# Side-chain replacements in an antibody Fv designed against cytochrome b-c1 complex subunit 6

The starting design was an antibody Fv modelled against a largely helical surface of cytochrome b-c1 complex subunit 6 from Metastrongylidae. All structures and binding effects described here were computed, and none is an experimental finding. Residues are numbered sequentially along each chain.

Target sequence: MPPKKDSKPKKESAEGGGDQLQQWRERCADKAADLKNILEECNERVRSRKKTGETCAQEMLDYVKKIDECAVKKAFAELR

Starting design: VH: DVKLQESGGGSVKLGGSLKLSCVVSGFLDSGLLESWVRQTPEKRLELVAVIFVGLDMEYYPDNVKGRFTISRDNAENTLYLQMSSLKSEDTALYYCARLDPKDLVIAYWGQGTSVTVSS VL: DIQLTQSPASLAVSLGQRATISCRASQSVIYRGRKLLHWYQHKPGQPPKLLIKYASTLASGVPARFSGSGSGTDFTLNIHPVEEEDTATYYCQHQLQLPFTFGGGTKLEIK

Structure prediction before any mutation:
């Protein structure tokens, strides 16, 4: 069974007028499923090793970039 | 017309606390990574906190872990650094810095806010 | 942590000449063909300014007299011809993994 997804953009502590893009990030998370799998594989590799300085920073950046590409398009379209 | 503006710096005694703020404007709130970077009196640049915007994930190097907390108020588009248990080596000019999502490189910096920790 | 060692620590160059600054990483900073090494210029009283991204790509608005090269662990920033406004401290920075670290800086002065 696939593990439950971590930290999806649904974790908001407050509502606010500046959150429209964040709401779209939550809705766009599915568009980056392949990059999320790569990130999860990296996290598992890093977690299982004793002597690694490796972090998954690049995988995290690739993942969030893909989400934001979708989210910016959607937020911009609503401003027509 | 991208702008980052830090505030909240000042003088504080050893073991004290201080909260820095950084107002971020001119973005469609699409930042992927925001951070605090400090310049020490020896002119070294050091990353002290990172937040991956949208993932609610944070990173701290070992020398500040447990003492510094990065957070973000999305409604106010403001980045914070809560510092506690301050040491003399925390004396520095503190910048907030933001990644350019187009090329994934930290490209936007504020003017910095000065923190002095004295005995 | 990945250590970045810059040399020299300070450099004085005549107007119009070439300044060459080296950065060596304690391990390769290549990720899937990308050279995750960037250069910043820092003048007192101003924020750091991105000069070179990915070892050799000029950041927007940076004059062509700045150039970057290198791969793996060894990288170089060149400034030619050096102008008065180039008086600053220059830092390399890697982005391979957290924490992203900076070199110790190279202070450039115009003779």
């Amino acid at each position: 069974m696939p593990p439950k997804k971590d930290s999806k953009p649904k974790k908001e502590s407050a509502e606010g007028g500046g959150d429209q893009l964040q709401q779209w990030r939550e809705r766009c998370a599915d568009k980056a499923a392949d990059l999320k799998n790569i990130l999860e594989e990296c996290n598992e590799r890093v977690r299982s090793r004793k002597k690694t300085g490796e972090t998954c920073a690049q995988e995290m950046l690739d993942y969030v970039k893909k989400i934001d590409e979708c989210a910016v398009k959607k937020a911009f379209a609503e401003l027509r | 017309d991208v702008k980052l503006q830090e505030s909240g710096g000042g003088s504080v005694k050893l073991g004290g606390s201080l909260k820095l703020s950084c107002v971020v404007s001119g973005f469609l709130d699409s930042g992927l990574l925001e951070s605090w970077v400090r310049q020490t009196p020896e002119k070294r640049l050091e990353l002290v906190a990172v937040i991956f915007v949208g993932l609610d994930m944070e990173y701290y190097p070992d020398n500040v872990k447990g003492r510094f907390t990065i957070s973000r108020d999305n409604a106010e588009n403001t980045l914070y650094l809560q510092m506690s248990s301050l040491k003399s080596e925390d004396t520095a000019l503190y910048y907030c810095a933001r990644l350019d999502p187009k090329d994934l490189v930290i490209a936007y910096w504020g003017q910095g806010t000065s923190v002095t920790v004295s005995s | 942590d990945i250590q970045l060692t810059q040399s020299p620590a300070s450099l004085a160059v005549s107007l119009g000449q070439r300044a060459t600054i080296s950065c060596r990483a304690s391990q390769s900073v290549i990720y899937r063909g990308r050279k995750l090494l960037h250069w910043y210029q820092h003048k007192p009283g101003q924020p750091p300014k991105l000069l070179i991204k990915y070892a050799s790509t000029l950041a927007s608005g940076v004059p062509a007299r700045f150039s970057g090269s290198g791969s793996g662990t060894d990288f170089t920033l060149n400034i030619h011809p050096v102008e008065e406004e180039d008086t600053a401290t220059y830092y390399c920075q890697h982005q391979l993994q957290l924490p992203f670290t900076f070199g110790g800086g190279t202070k450039l002065e115009i003779k």

Heavy Leu32, Leu33, Phe52, Leu55, Met57 and Leu99 covered a hydrophobic patch around target Met60, Leu61 and Val64. The light chain met the more polar stretch alongside, where light Tyr31 hydrogen-bonded to target Glu59 and light Arg34 formed a salt bridge with target Asp62. CDR-L3 lay against the target from Gly53 to Gln58.

## 1. Heavy G54Q

Carrying heavy G54Q, the binder was predicted to bind better than the starting design. The glycine in CDR-H2 had only grazed target Gln22 and Arg25, whereas glutamine packed against target Arg25 and Val64 and hydrogen-bonded to Asp68. The gain probably came from filling space that glycine had left empty. This candidate became the parent sequence.

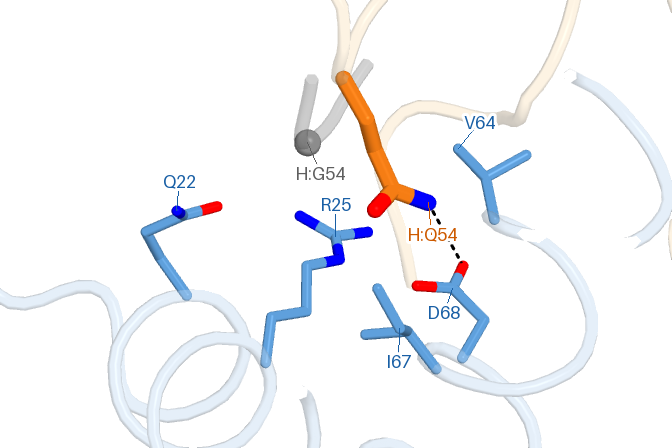
Heavy G54Q, with the old residue in gray, the new side chain in orange and target residues, including Arg25, Val64 and Asp68, in blue. Each close-up shows one of several predicted models, with close polar atoms joined by dashes; the text counts only contacts that most of the models share.

## 2. Light L98F

The expectation for light L98F was unchanged binding. Either residue at this CDR-L3 position rested on target Thr55 and Ala57 and made a backbone hydrogen bond to Thr55. Although heavy Ser30 gained a hydrogen bond to target Arg25, the larger ring seemed to add little, and leucine was kept.

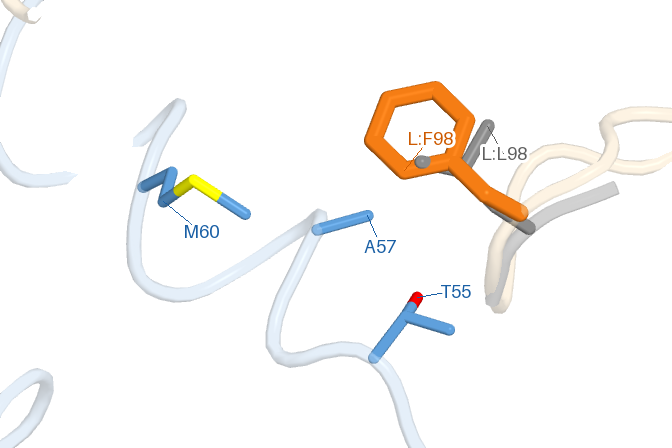
Light L98F beside target Thr55, Ala57 and Met60.

## 3. Heavy L55R

As modelled, heavy L55R was neutral for binding. Arginine preserved the contacts of the CDR-H2 leucine with target Met60 and Val64 and also reached Tyr63. Its long aliphatic stem presumably stood in for leucine, while its charge found no partner. The replacement was not retained.

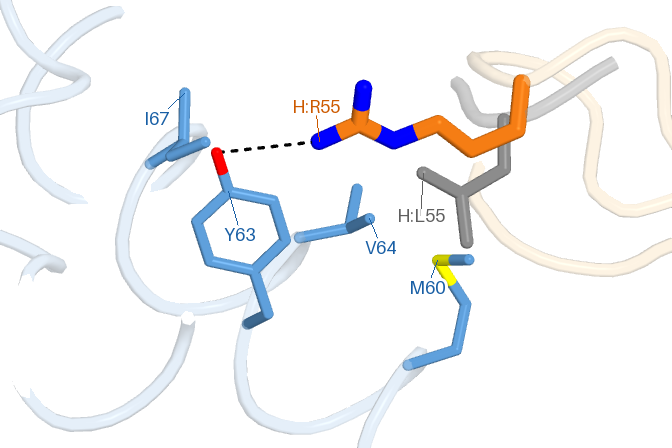
Heavy L55R with target Met60, Tyr63, Val64 and Ile67.

## 4. Heavy M57Y

What heavy M57Y produced was tighter predicted binding. This CDR-H2 position lay against target Met60 both before and after, so the contacts did not explain the improvement. The tyrosine joined heavy Gln54 in the parent sequence.

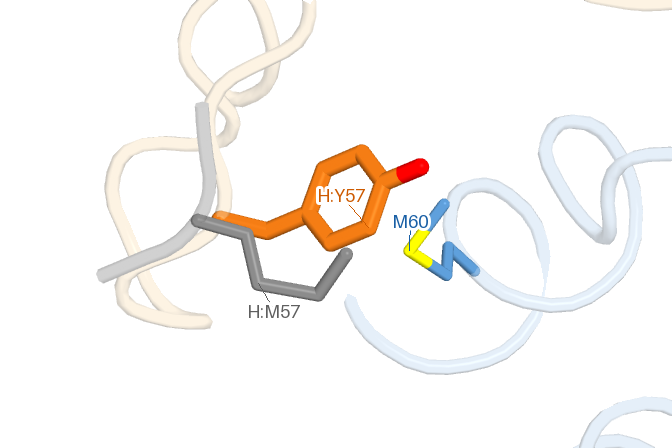
Heavy M57Y next to target Met60.

## 5. Light Y31L and light L98V

The candidate with light Y31L and L98V was predicted to fall far behind the parent sequence. In CDR-L1, leucine still touched target Gln58 but lost the tyrosine's packing and hydrogen bond with Glu59. Light Val98 held on to target Thr55 but no longer reached Ala57. The binder shifted, and light Arg32 formed a salt bridge with target Glu59. Either smaller side chain could have contributed to the loss, and neither was kept.

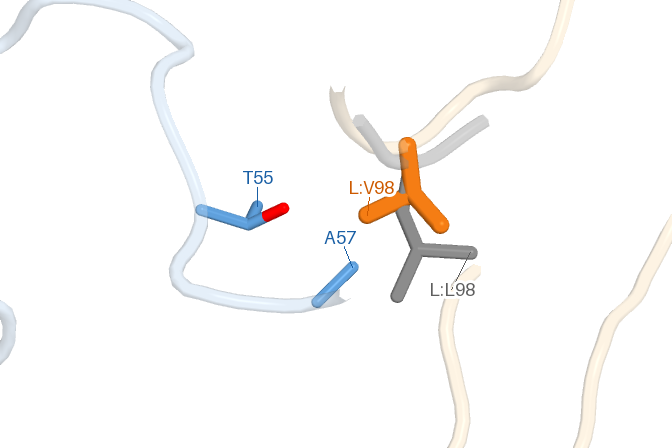
Light L98V with target Thr55 and Ala57.

## 6. Heavy L32Y and light R34Y

With heavy L32Y and light R34Y, the binder was computed to bind worse than the parent sequence. Heavy Tyr32, in CDR-H1, covered target Val64, Lys65 and Asp68 as leucine had, but light Tyr34, in CDR-L1, gave up the salt bridge to target Asp62 and found no stable contact.

Light Arg32 and Tyr31 engaged target Asp62 instead, the latter losing its hydrogen bond to Glu59. Heavy Leu33 also left target Leu61, and heavy Gln54 lost its bond to target Asp68. Removing a positive charge from this acidic stretch was a plausible cause, though not an isolated one. Both replacements were dropped.

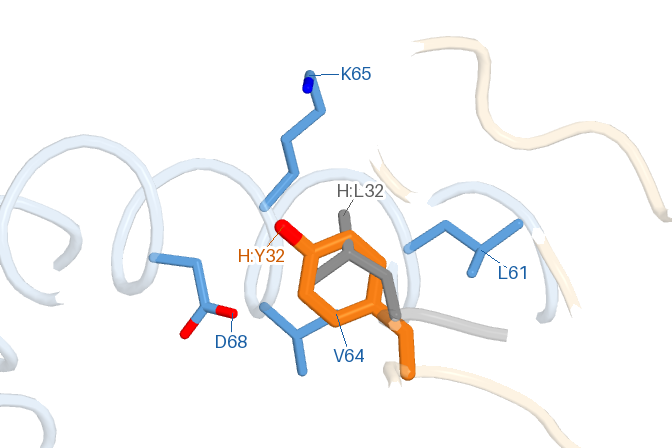
Heavy L32Y among target Leu61, Val64, Lys65 and Asp68.

## 7. Heavy S30T and light Y31I

Together, heavy S30T and light Y31I were expected to weaken binding. The CDR-H1 serine had hydrogen-bonded to target Arg25 and Asp68, and threonine kept only the bond to Arg25. Light Ile31 merely brushed target Glu59, without the tyrosine's packing or hydrogen bond. The binder again shifted, pairing light Arg32 with target Glu59, which suggested that the aromatic ring helped to seat the light chain. The parent sequence stood.

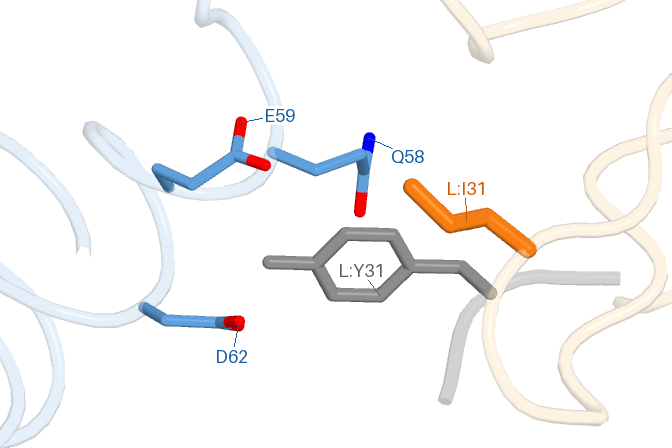
Light Y31I near target Gln58, Glu59 and Asp62.

## 8. Light Y31F

In the predictions, light Y31F alone was a loss for binding. Phenylalanine preserved the packing against target Gln58 and Glu59 but could not hydrogen-bond to the Glu59 carboxylate. Since only a hydroxyl had been removed, that bond was the likely reason for the difference, and tyrosine stayed.

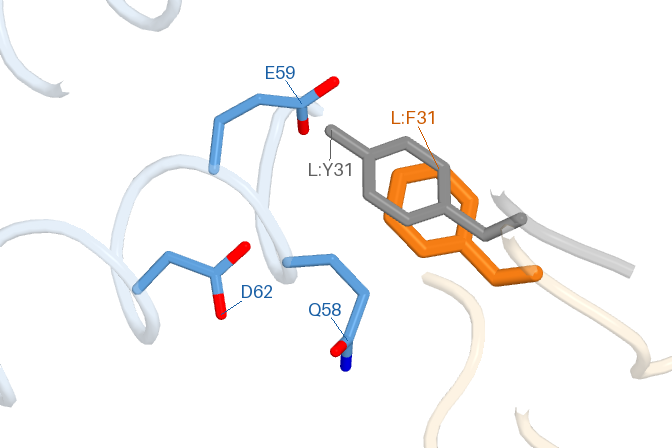
Light Y31F with target Gln58, Glu59 and Asp62.

## 9. Light L36Y

Light L36Y produced much weaker predicted binding. The CDR-L1 leucine had rested against target Gln58, but the candidate could not be placed reliably on the target, leaving no new contacts to interpret. Tyrosine may have been too bulky for the site, and it was discarded.

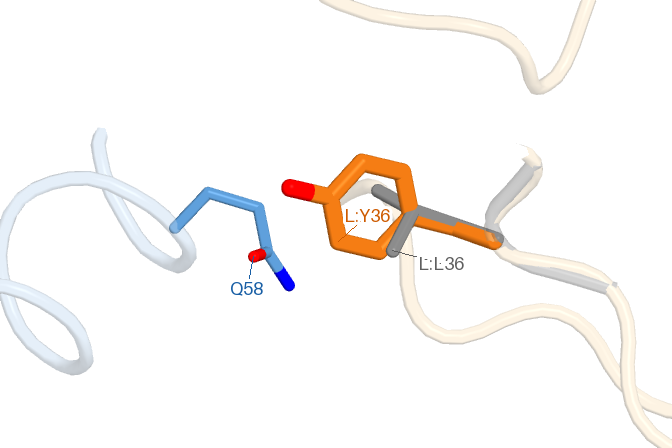
Light L36Y near target Gln58, with the candidate overlaid on the pose of the parent sequence.

## 10. Heavy L32I and light L98S

The pairing of heavy L32I with light L98S came out far behind the parent sequence in the predictions. Heavy Leu32 had contacted target Val64, Lys65 and Asp68, and light Leu98 had covered target Thr55 and Ala57. No trustworthy arrangement of the new complex emerged. Serine could have cost CDR-L3 its nonpolar packing, but this candidate could not separate the two replacements and was set aside.

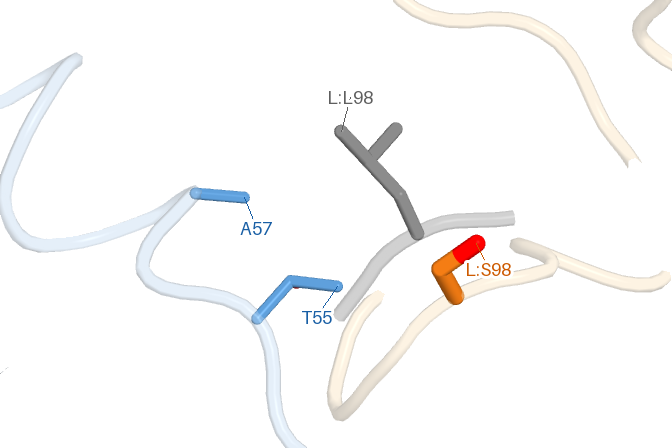
Light L98S beside target Thr55 and Ala57, superimposed on the pose of the parent sequence.

## 11. Heavy L55R and light Y31F

Bearing heavy L55R and light Y31F, the binder was predicted to bind less well than the parent sequence. Arginine matched leucine's contacts with target Met60, Tyr63 and Val64, while phenylalanine again lacked the hydrogen bond to target Glu59. Heavy Gln54 also lost its hold on target Val64 and Asp68. Given the two single replacements, the missing hydroxyl was the likelier cause. Neither change was carried forward.

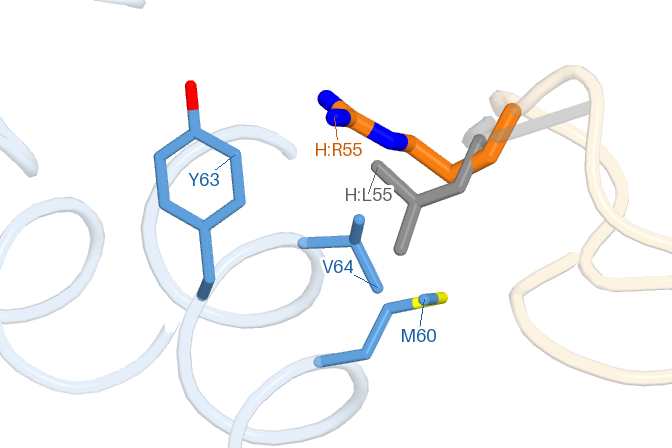
Heavy L55R against target Met60, Tyr63 and Val64.

## 12. Heavy Q54I

Heavy Q54I was expected to leave binding about where it was. Isoleucine kept the packing against target Arg25 and Val64, added Ile67 and gave up the hydrogen bond to Asp68. The backbone of heavy Pro101 gained a bond to target Lys65. The glutamine's polar contact thus appeared replaceable when the space remained filled, but without a gain the parent sequence kept glutamine.

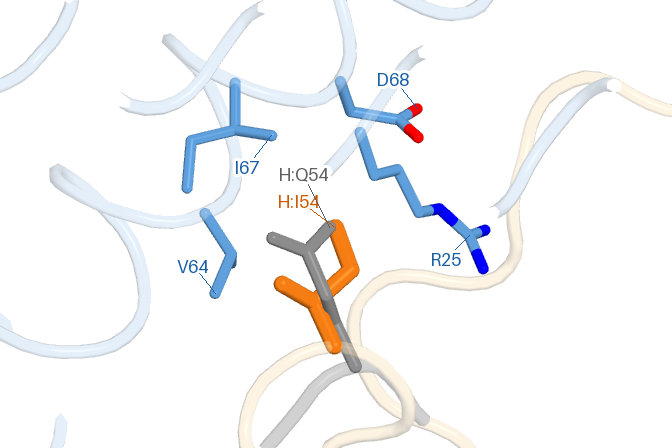
Heavy Q54I with target Arg25, Val64, Ile67 and Asp68.

## 13. Heavy S30L and heavy Y57D

What heavy S30L and Y57D yielded was weaker computed binding. Heavy Leu30 traded the serine's hydrogen bonds to target Arg25 and Asp68 for packing against Arg25. Heavy Asp57 still touched target Met60, but placed a short, charged group against a nonpolar side chain. Either change might have been costly, and both were rejected.

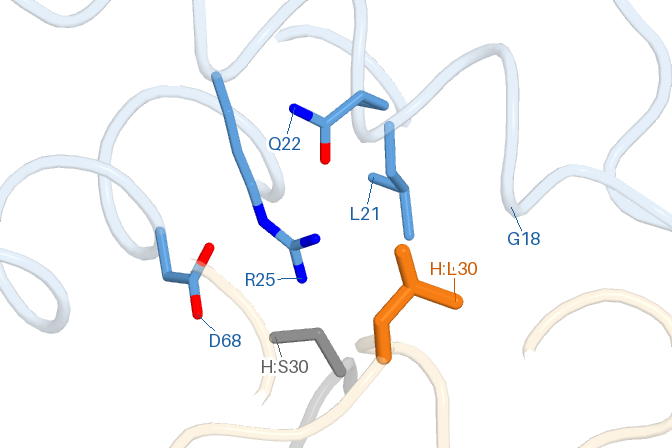
Heavy S30L among target residues including Leu21, Arg25 and Asp68.

## 14. Heavy Y57K

Heavy Y57K was predicted to come out level with the parent sequence. Lysine lay against target Met60 as tyrosine had, presumably through its methylene chain, so an aromatic ring did not seem essential. Tyrosine remained in place.

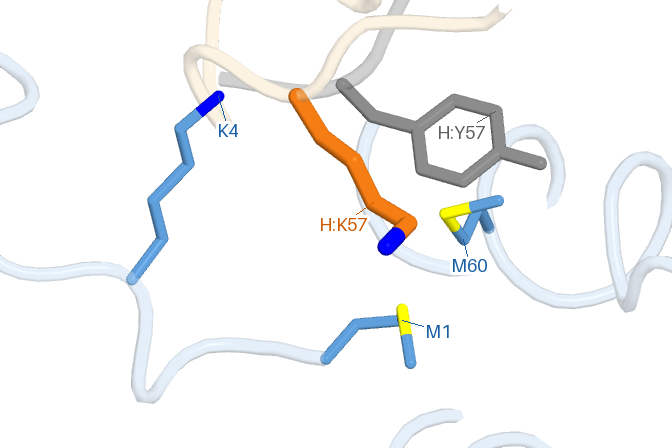
Heavy Y57K with target Met1, Lys4 and Met60.

## 15. Heavy L32I and heavy V53P

Carrying heavy L32I and V53P, the binder was predicted to bind better than the parent sequence. Heavy Ile32 retained target Val64 and Lys65 but no longer touched Asp68, and heavy Asp29 came to rest on target Leu21. Heavy position 53 made no lasting target contact as either valine or proline.

Proline may have stiffened CDR-H2, but the contacts did not settle the cause, and neither replacement could be credited alone. Both were kept. The tolerance of heavy Ile32 here also pointed to light L98S as the likelier liability in candidate 10.

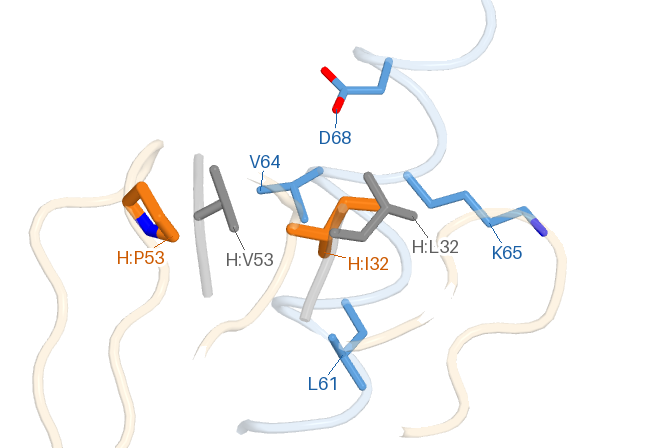
Heavy L32I and V53P with target Leu61, Val64, Lys65 and Asp68.

## The final design and the preferences of the target

Candidate 15 was the best overall, combining heavy L32I, V53P, G54Q and M57Y with the original light chain. Its predicted binding was far better than that of the starting design, although confidence in the modelled interface was moderate.

Final design: VH: DVKLQESGGGSVKLGGSLKLSCVVSGFLDSGILESWVRQTPEKRLELVAVIFPQLDYEYYPDNVKGRFTISRDNAENTLYLQMSSLKSEDTALYYCARLDPKDLVIAYWGQGTSVTVSS VL: DIQLTQSPASLAVSLGQRATISCRASQSVIYRGRKLLHWYQHKPGQPPKLLIKYASTLASGVPARFSGSGSGTDFTLNIHPVEEEDTATYYCQHQLQLPFTFGGGTKLEIK

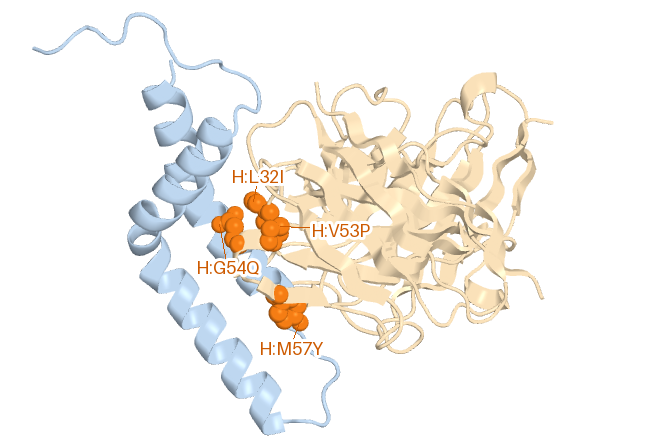
The whole final complex, with the target in pale blue, the binder in pale orange and side chains that differ from the start as orange spheres.

On the heavy chain, the predictions favored nonpolar cover for target Met60, Leu61 and Val64. Heavy Leu33, Phe52, Leu99 and Leu104 supplied much of it, though they were never varied. Heavy position 54 did best with a side chain able to reach target Arg25 and Val64, whether glutamine or isoleucine. Heavy position 55 accepted leucine or arginine, position 57 favored tyrosine or lysine, and heavy Ile32 and Pro53 were favored as a pair.

On the light chain, the predictions favored keeping Tyr31 with its hydroxyl for target Glu59, leucine at position 36, and leucine or phenylalanine at position 98. The clearest changes to avoid were removing that hydroxyl and placing tyrosine at light position 36. Paired replacements argued more tentatively against shrinking light Leu98, breaking the salt bridge between light Arg34 and target Asp62, replacing heavy Ser30, or putting aspartate at heavy position 57.